# A nanobody on the helices of bacterial ferritin

A phenylalanine on one helix of bacterial ferritin, an iron-storage protein, is the landmark of this site: two loops of a nanobody meet on it. Every structure and binding outcome described here comes from computational prediction, not from measurement.

Target sequence: MLKAPMIEKLNEQMNLELYSSLLYQQMSAWCSFNSFEGAAAFLRRHAQEEMTHMQRLFDYLTDTGSLPRINTVQSPVAEYASLDELFRVTYEHEQLITSKIK

Starting nanobody: EVQLVESGGGVVQPGGSLRLSCAASGFISEFVVMYWYRQAAGIERELIASIVGDDPLYYVDSVKGRFTISRDNSENTMYLQMNSLRAEDTGLYYCAKLKPSSGGFFSPNSDDNHVWGQGTLVTVSS

Numbering runs sequentially along each chain and follows no antibody scheme. The landmark is ferritin F42, met by binder F31 from CDR1 and by V52 and D55 from CDR2. Binder V33, V52 and L98 gather around ferritin F87, while binder S29 and V32 rest on ferritin Y91. CDR3 covers a charged stretch of the target made up of D84, E85, R88 and E92.

Each mutant is built on the best design so far and compared with it.

## CDR3 beside ferritin R88

The first mutant, P to R at position 100, is expected to be a weaker binder. The proline only grazes ferritin R88, and with arginine the nanobody has no reliably predicted placement. Proline may hold CDR3 in shape, or a positive charge may be unwelcome near R88, but there are no dependable new contacts to decide between these ideas.

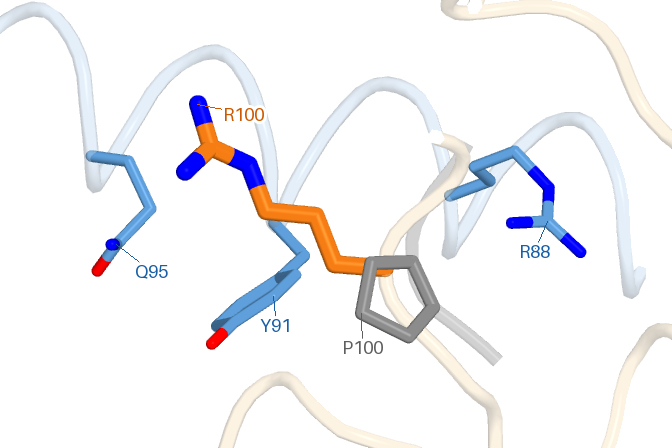
P to R at position 100, with the old side chain gray, the new one orange, and ferritin R88, Y91 and Q95 blue. In every panel, a dashed line is a polar contact in that particular model; some don't hold up in repeat predictions, and the text doesn't count them.

## The loops around ferritin F42

With V to I at position 52, predicted binding is about the same. Both side chains lie against ferritin F42 and F87, although binder D55 loses its packing on F42 in the mutant. The site seems to accept an extra carbon without profiting from it, and valine stays.

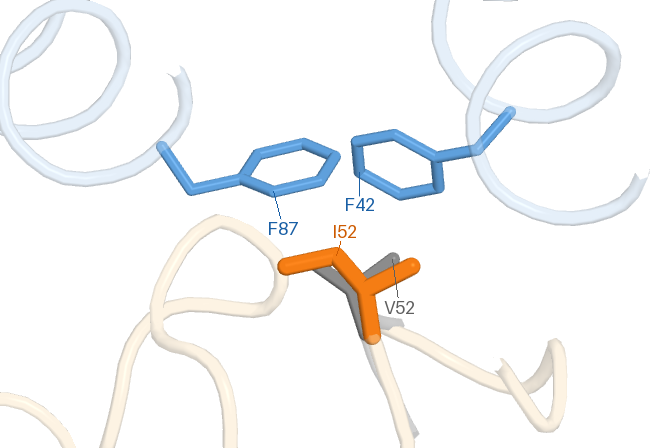
V to I at position 52, with ferritin F42 and F87.

D to I at position 55 is also expected to give a comparable binder. Aspartate rests on ferritin F42 and forms a salt bridge with R45, whereas isoleucine gives up the bridge and covers G38 as well as F42. Added nonpolar contact may offset the lost charge pair.

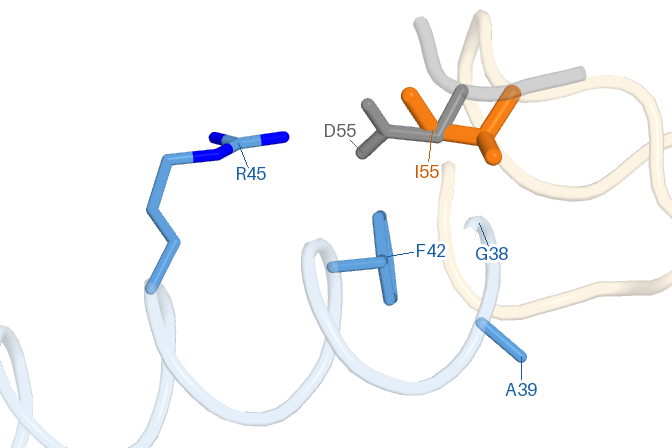
D to I at position 55, with ferritin G38, A39, F42 and R45.

Lengthening the acid, D to E at position 55, leaves expected binding much as it was. Glutamate likewise lies on ferritin G38 and F42 without bridging to R45, but now binder D54 takes over that bridge. The partner for R45 apparently need not come from position 55.

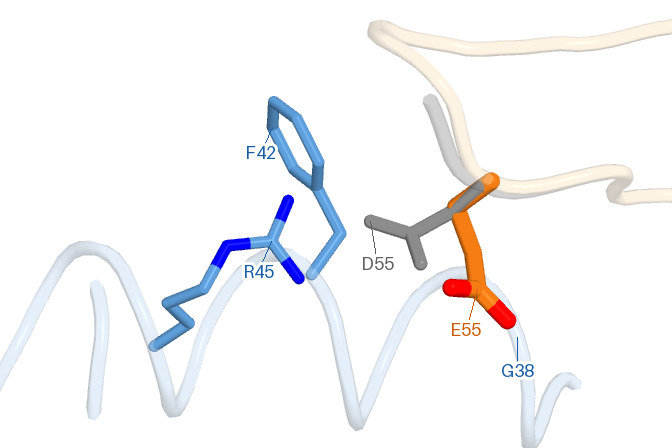
D to E at position 55, with ferritin G38, F42 and R45.

The mutant with L to I at position 57 is expected to be neither a stronger nor a weaker binder. Isoleucine keeps leucine's contacts with ferritin G38 and A39 and also reaches L83. Touching more of the target does not necessarily help, and the starting nanobody remains the best design so far.

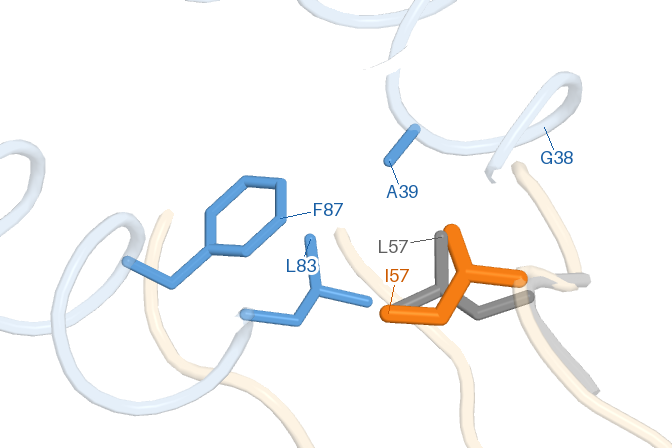
L to I at position 57, with ferritin G38, A39, L83 and F87.

The next mutant combines F to Y at position 31, L to F at position 57 and S to D at position 101, and is expected to be a weaker binder. Beforehand, binder F31 nestles among ferritin Y24, F42, H46, T90 and E94, binder L57 covers G38 and A39, and binder S101 packs against R88 and E92, hydrogen bonding to the latter. Afterwards the complex cannot be modelled with confidence. A buried hydroxyl, an oversized ring or an acid facing E92 could each be responsible, so none can be singled out. All three are dropped.

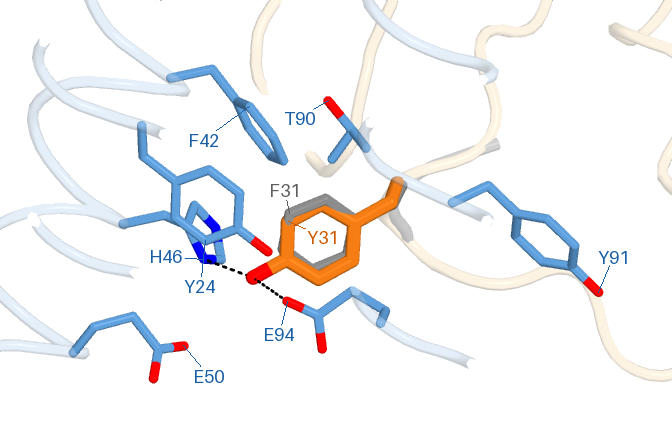
F to Y at position 31, with ferritin Y24, F42, H46, E50, T90, Y91 and E94.

P to V at position 56 is expected to make a stronger binder. Proline and valine both merely brush ferritin G38, so the contacts do not explain the gain. Removing the proline ring might let the CDR2 backbone settle more comfortably. V56 is carried forward.

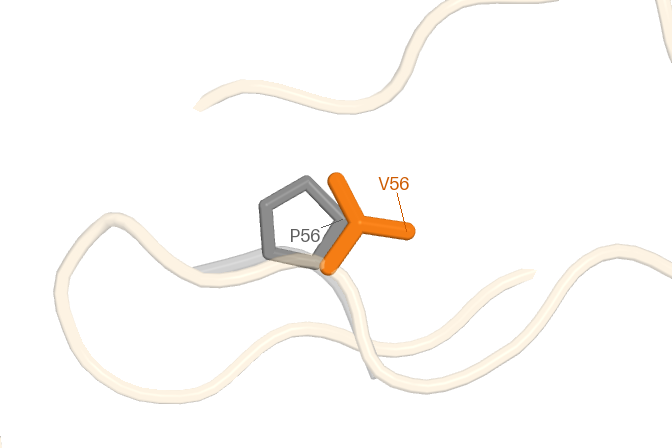
P to V at position 56, with no ferritin residue close enough to be drawn.

## The charges at ferritin D84 and R45

A stronger binder is expected from H to R at position 114. Histidine at this CDR3 position hardly reaches ferritin D84, while arginine forms a salt bridge with it. Arginine is longer and reliably positive, which plausibly suits an acid at that distance. Binder L98 loses its packing against ferritin R88, but the balance is favorable and R114 is kept.

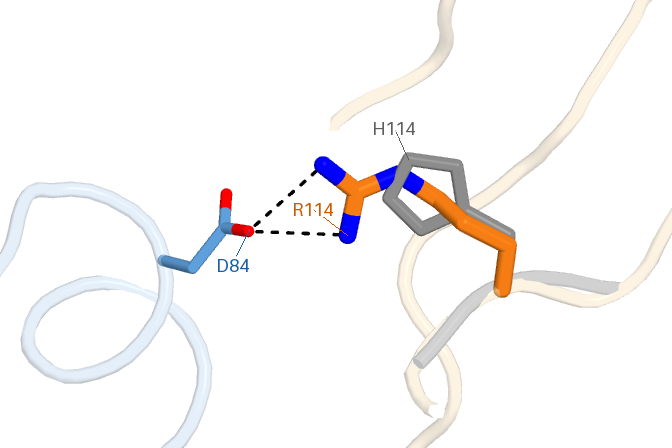
H to R at position 114, with ferritin D84.

Together, Y to F at position 35, D to T at position 55 and F to L at position 106 are expected to give a stronger binder. Without its hydroxyl, position 35 loses a hydrogen bond to ferritin D84 and only skims that residue. Binder T55 lies on ferritin G38 and F42, leaving the R45 salt bridge to binder D54. In CDR3, F106 by now packs only against ferritin R88, whereas L106 also reaches D84 and E85.

Leucine may fit this helical surface better than a flat ring does, but a combined mutant cannot assign credit. All three substitutions enter the best design so far.

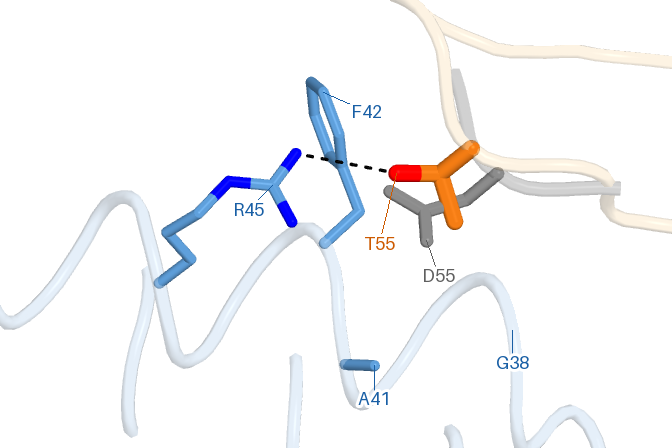
D to T at position 55, with ferritin G38, A41, F42 and R45.

Reversing one of them, T to D at position 55, is expected to yield an equivalent binder. Aspartate keeps the contact with ferritin F42, leaves G38 and reclaims R45 from binder D54. Elsewhere, binder N113 gains a hydrogen bond to ferritin D84. This suggests that the preceding gain owes more to position 35, position 106 or both. T55 stays.

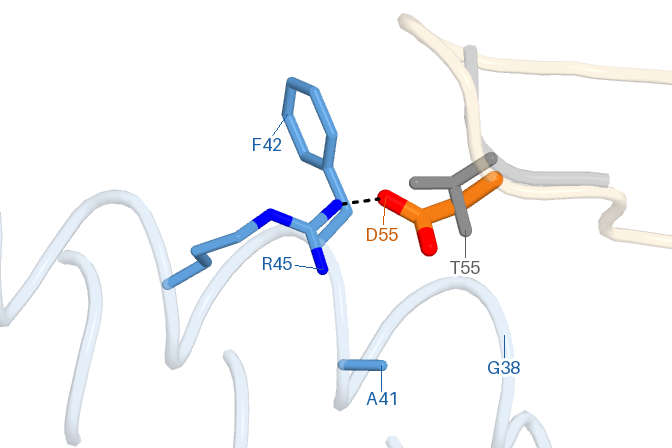
T to D at position 55, with ferritin G38, A41, F42 and R45.

## CDR2 against the aromatic patch

After G to I at position 53, the nanobody is expected to be a far weaker binder. Glycine makes only glancing contact with ferritin F42, and the isoleucine mutant finds no convincing position on the target. A branched side chain may crowd the interface, or the loop may need backbone angles that glycine adopts most easily. A residue with little contact can still matter greatly, and G53 is retained.

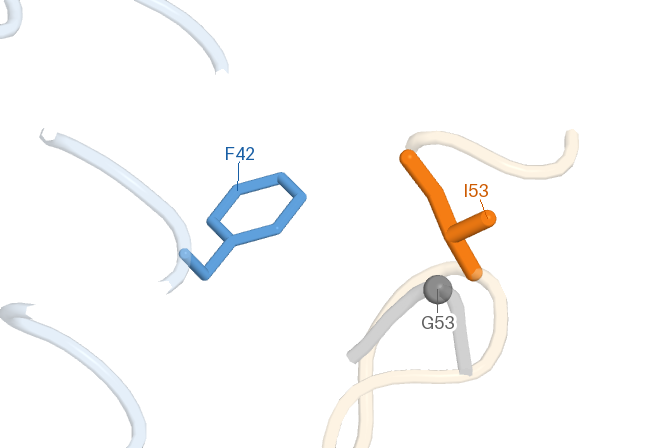
G to I at position 53, with ferritin F42.

V to A at position 52 is likewise expected to produce a much weaker binder. Alanine still touches ferritin F42 and F87, and binder E30 and L57 even gain contacts with ferritin H46 and F87, respectively. The contacts alone therefore do not explain the loss. Since isoleucine is tolerated here and alanine is not, the likely need is enough hydrophobic volume to fill the space by the two rings. Valine stays.

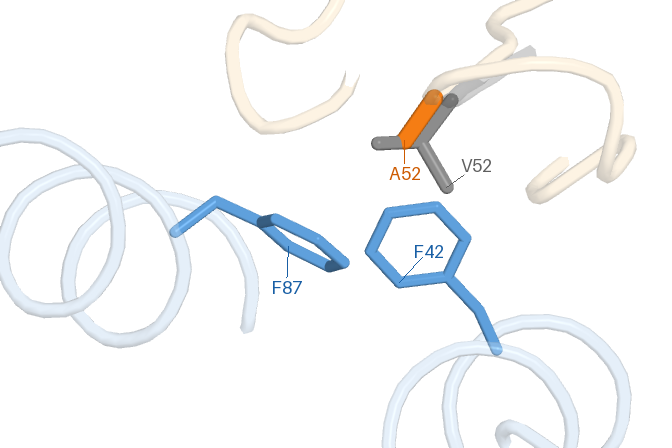
V to A at position 52, with ferritin F42 and F87.

## The loops at ferritin R88, R45 and D84

The mutant carrying F to P at position 105 is expected to be a stronger binder. At this stage F105 has no persistent contact with the target, and proline only brushes ferritin R88. The new interactions lie elsewhere: binder F31 packs against ferritin Y91, the backbone of binder K99 hydrogen bonds to ferritin R88, and binder N113 hydrogen bonds to ferritin D84. Proline may stiffen CDR3 in a shape that seats other residues well. P105 is carried forward.

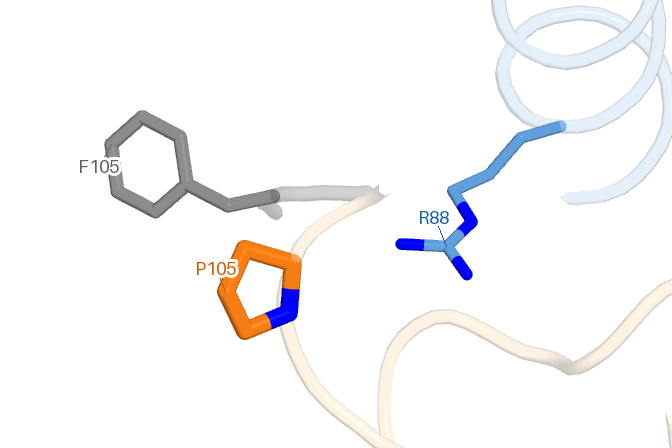
F to P at position 105, with ferritin R88.

On this new background, T to D at position 55 again makes little difference to expected binding. Threonine now hydrogen bonds to ferritin R45 while lying on G38 and F42. Aspartate keeps the F42 contact and makes a salt bridge to R45. The two arrangements seem roughly interchangeable, and threonine remains.

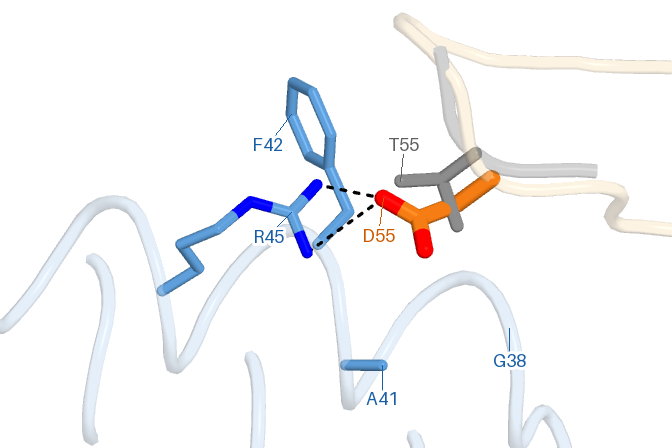
T to D at position 55, with ferritin G38, A41, F42 and R45.

A far weaker binder is expected from S to R at position 110. Serine lies at the edge of contact with ferritin D84, but arginine finds no lasting partner, and the nanobody shifts on the target. Binder P100 and N113 come to rest on ferritin Y91 and R88, respectively. Meanwhile binder F31 leaves Y91, binder L57 leaves G38, and the backbone of binder G104 loses its hydrogen bond to R88.

The long side chain may disturb the fold of CDR3, especially as binder R114 already pairs with ferritin D84. Placing a positive charge near an acid does not guarantee a salt bridge, and S110 stays.

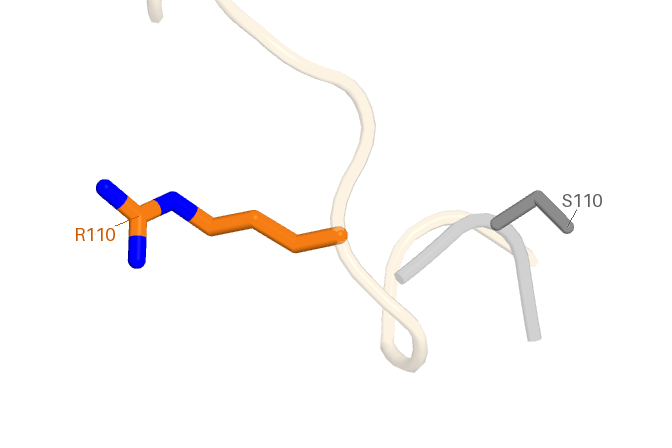
S to R at position 110, with the old binder laid onto the new pose and no ferritin residue close enough to be drawn.

## CDR1 and the helix bearing ferritin F87 and Y91

Shortening an acid, E to D at position 30, is expected to give a binder of similar strength. Glutamate lightly touches ferritin F42 and H46, and aspartate lightly touches only F42. Neither seems to contribute much, and E30 is retained.

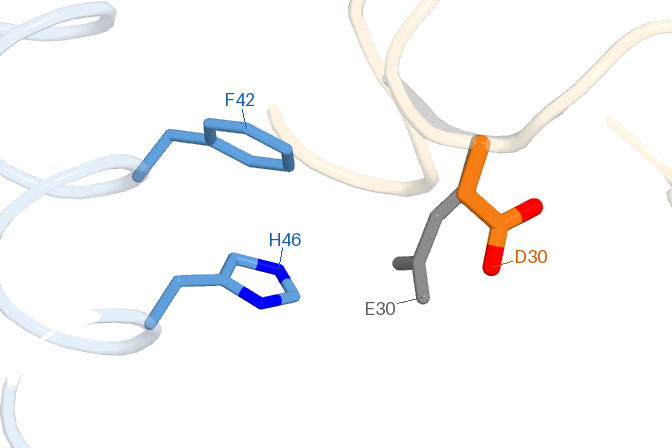
E to D at position 30, with ferritin F42 and H46.

Predicted binding is also about unchanged by V to I at position 33. Either side chain sits against ferritin F87, though binder F31 loses its contact with ferritin Y91 in the mutant. As at position 52, the extra carbon appears to fit without adding anything, so valine stays.

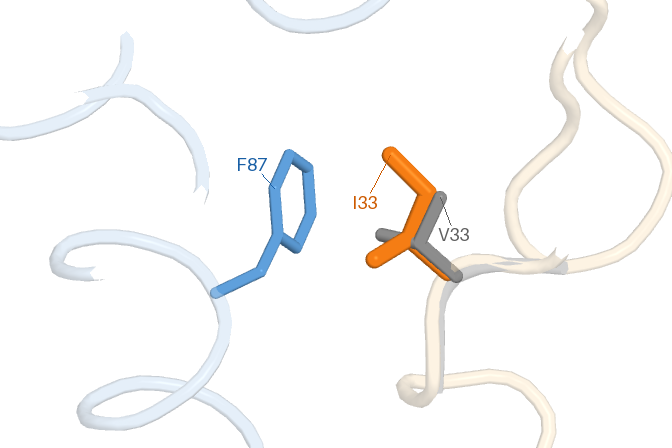
V to I at position 33, with ferritin F87.

Combining S to G at position 29, E to I at position 30 and S to D at position 101 is expected to make a weaker binder. Glycine loses serine's packing on ferritin Y91, while I30, like glutamate, only skims F42 and H46. Binder D101 packs against ferritin R88 and forms a salt bridge with it, but replaces the hydrogen bond to E92 with a close approach of like charges. Binder F31 also leaves ferritin Y91, and binder K99 and N113 lose their hydrogen bonds to the target.

Both mutants containing D101 fare worse, which is consistent with repulsion from E92, although neither isolates that substitution. None of these changes is kept.

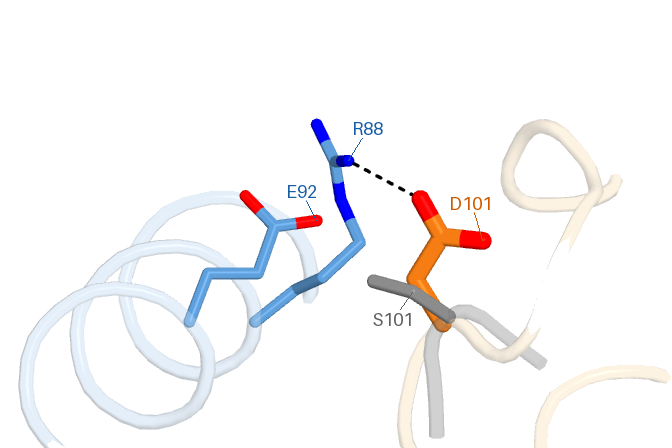
S to D at position 101, with ferritin R88 and E92.

## The whole interface

The best design overall carries Y to F at position 35, D to T at position 55, P to V at position 56, F to P at position 105, F to L at position 106 and H to R at position 114. It is expected to be a far stronger binder than the starting nanobody, and its interface is predicted with confidence.

Final sequence: EVQLVESGGGVVQPGGSLRLSCAASGFISEFVVMFWYRQAAGIERELIASIVGDTVLYYVDSVKGRFTISRDNSENTMYLQMNSLRAEDTGLYYCAKLKPSSGGPLSPNSDDNRVWGQGTLVTVSS

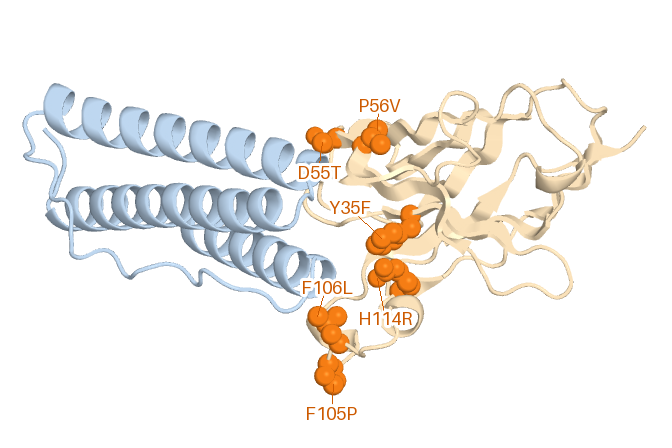
The whole final complex, with ferritin pale blue, the nanobody pale orange and the side chains that differ from the start as orange spheres.

The predictions favor a binder that covers ferritin's aromatic residues with hydrophobic side chains. Binder F31 sits among ferritin Y24, F42, H46 and Y91, with binder S29 and V32 also on Y91 and binder V33 and L98 on F87. Position 52 spans ferritin F42 and F87 and appears to need the bulk of valine or isoleucine. Elsewhere in CDR2, the predictions favor glycine at 53, valine over proline at 56, and leucine or isoleucine at 57. Position 55 accepts acidic, polar or nonpolar side chains.

Along the charged stretch, the favored binder offers R114 and N113 to ferritin D84, the backbone of K99 and G104 to ferritin R88, and the neutral S101 to ferritin E92. Prolines at 100 and 105 may support that loop shape. Binder F35 and L106 belong to the favored design, though their separate contributions are unknown.

The predictions disfavor shrinking position 52 to alanine, putting a bulky side chain at 53, and introducing arginine at 100 or 110. With less certainty, they also argue against an acid at 101, beside ferritin E92.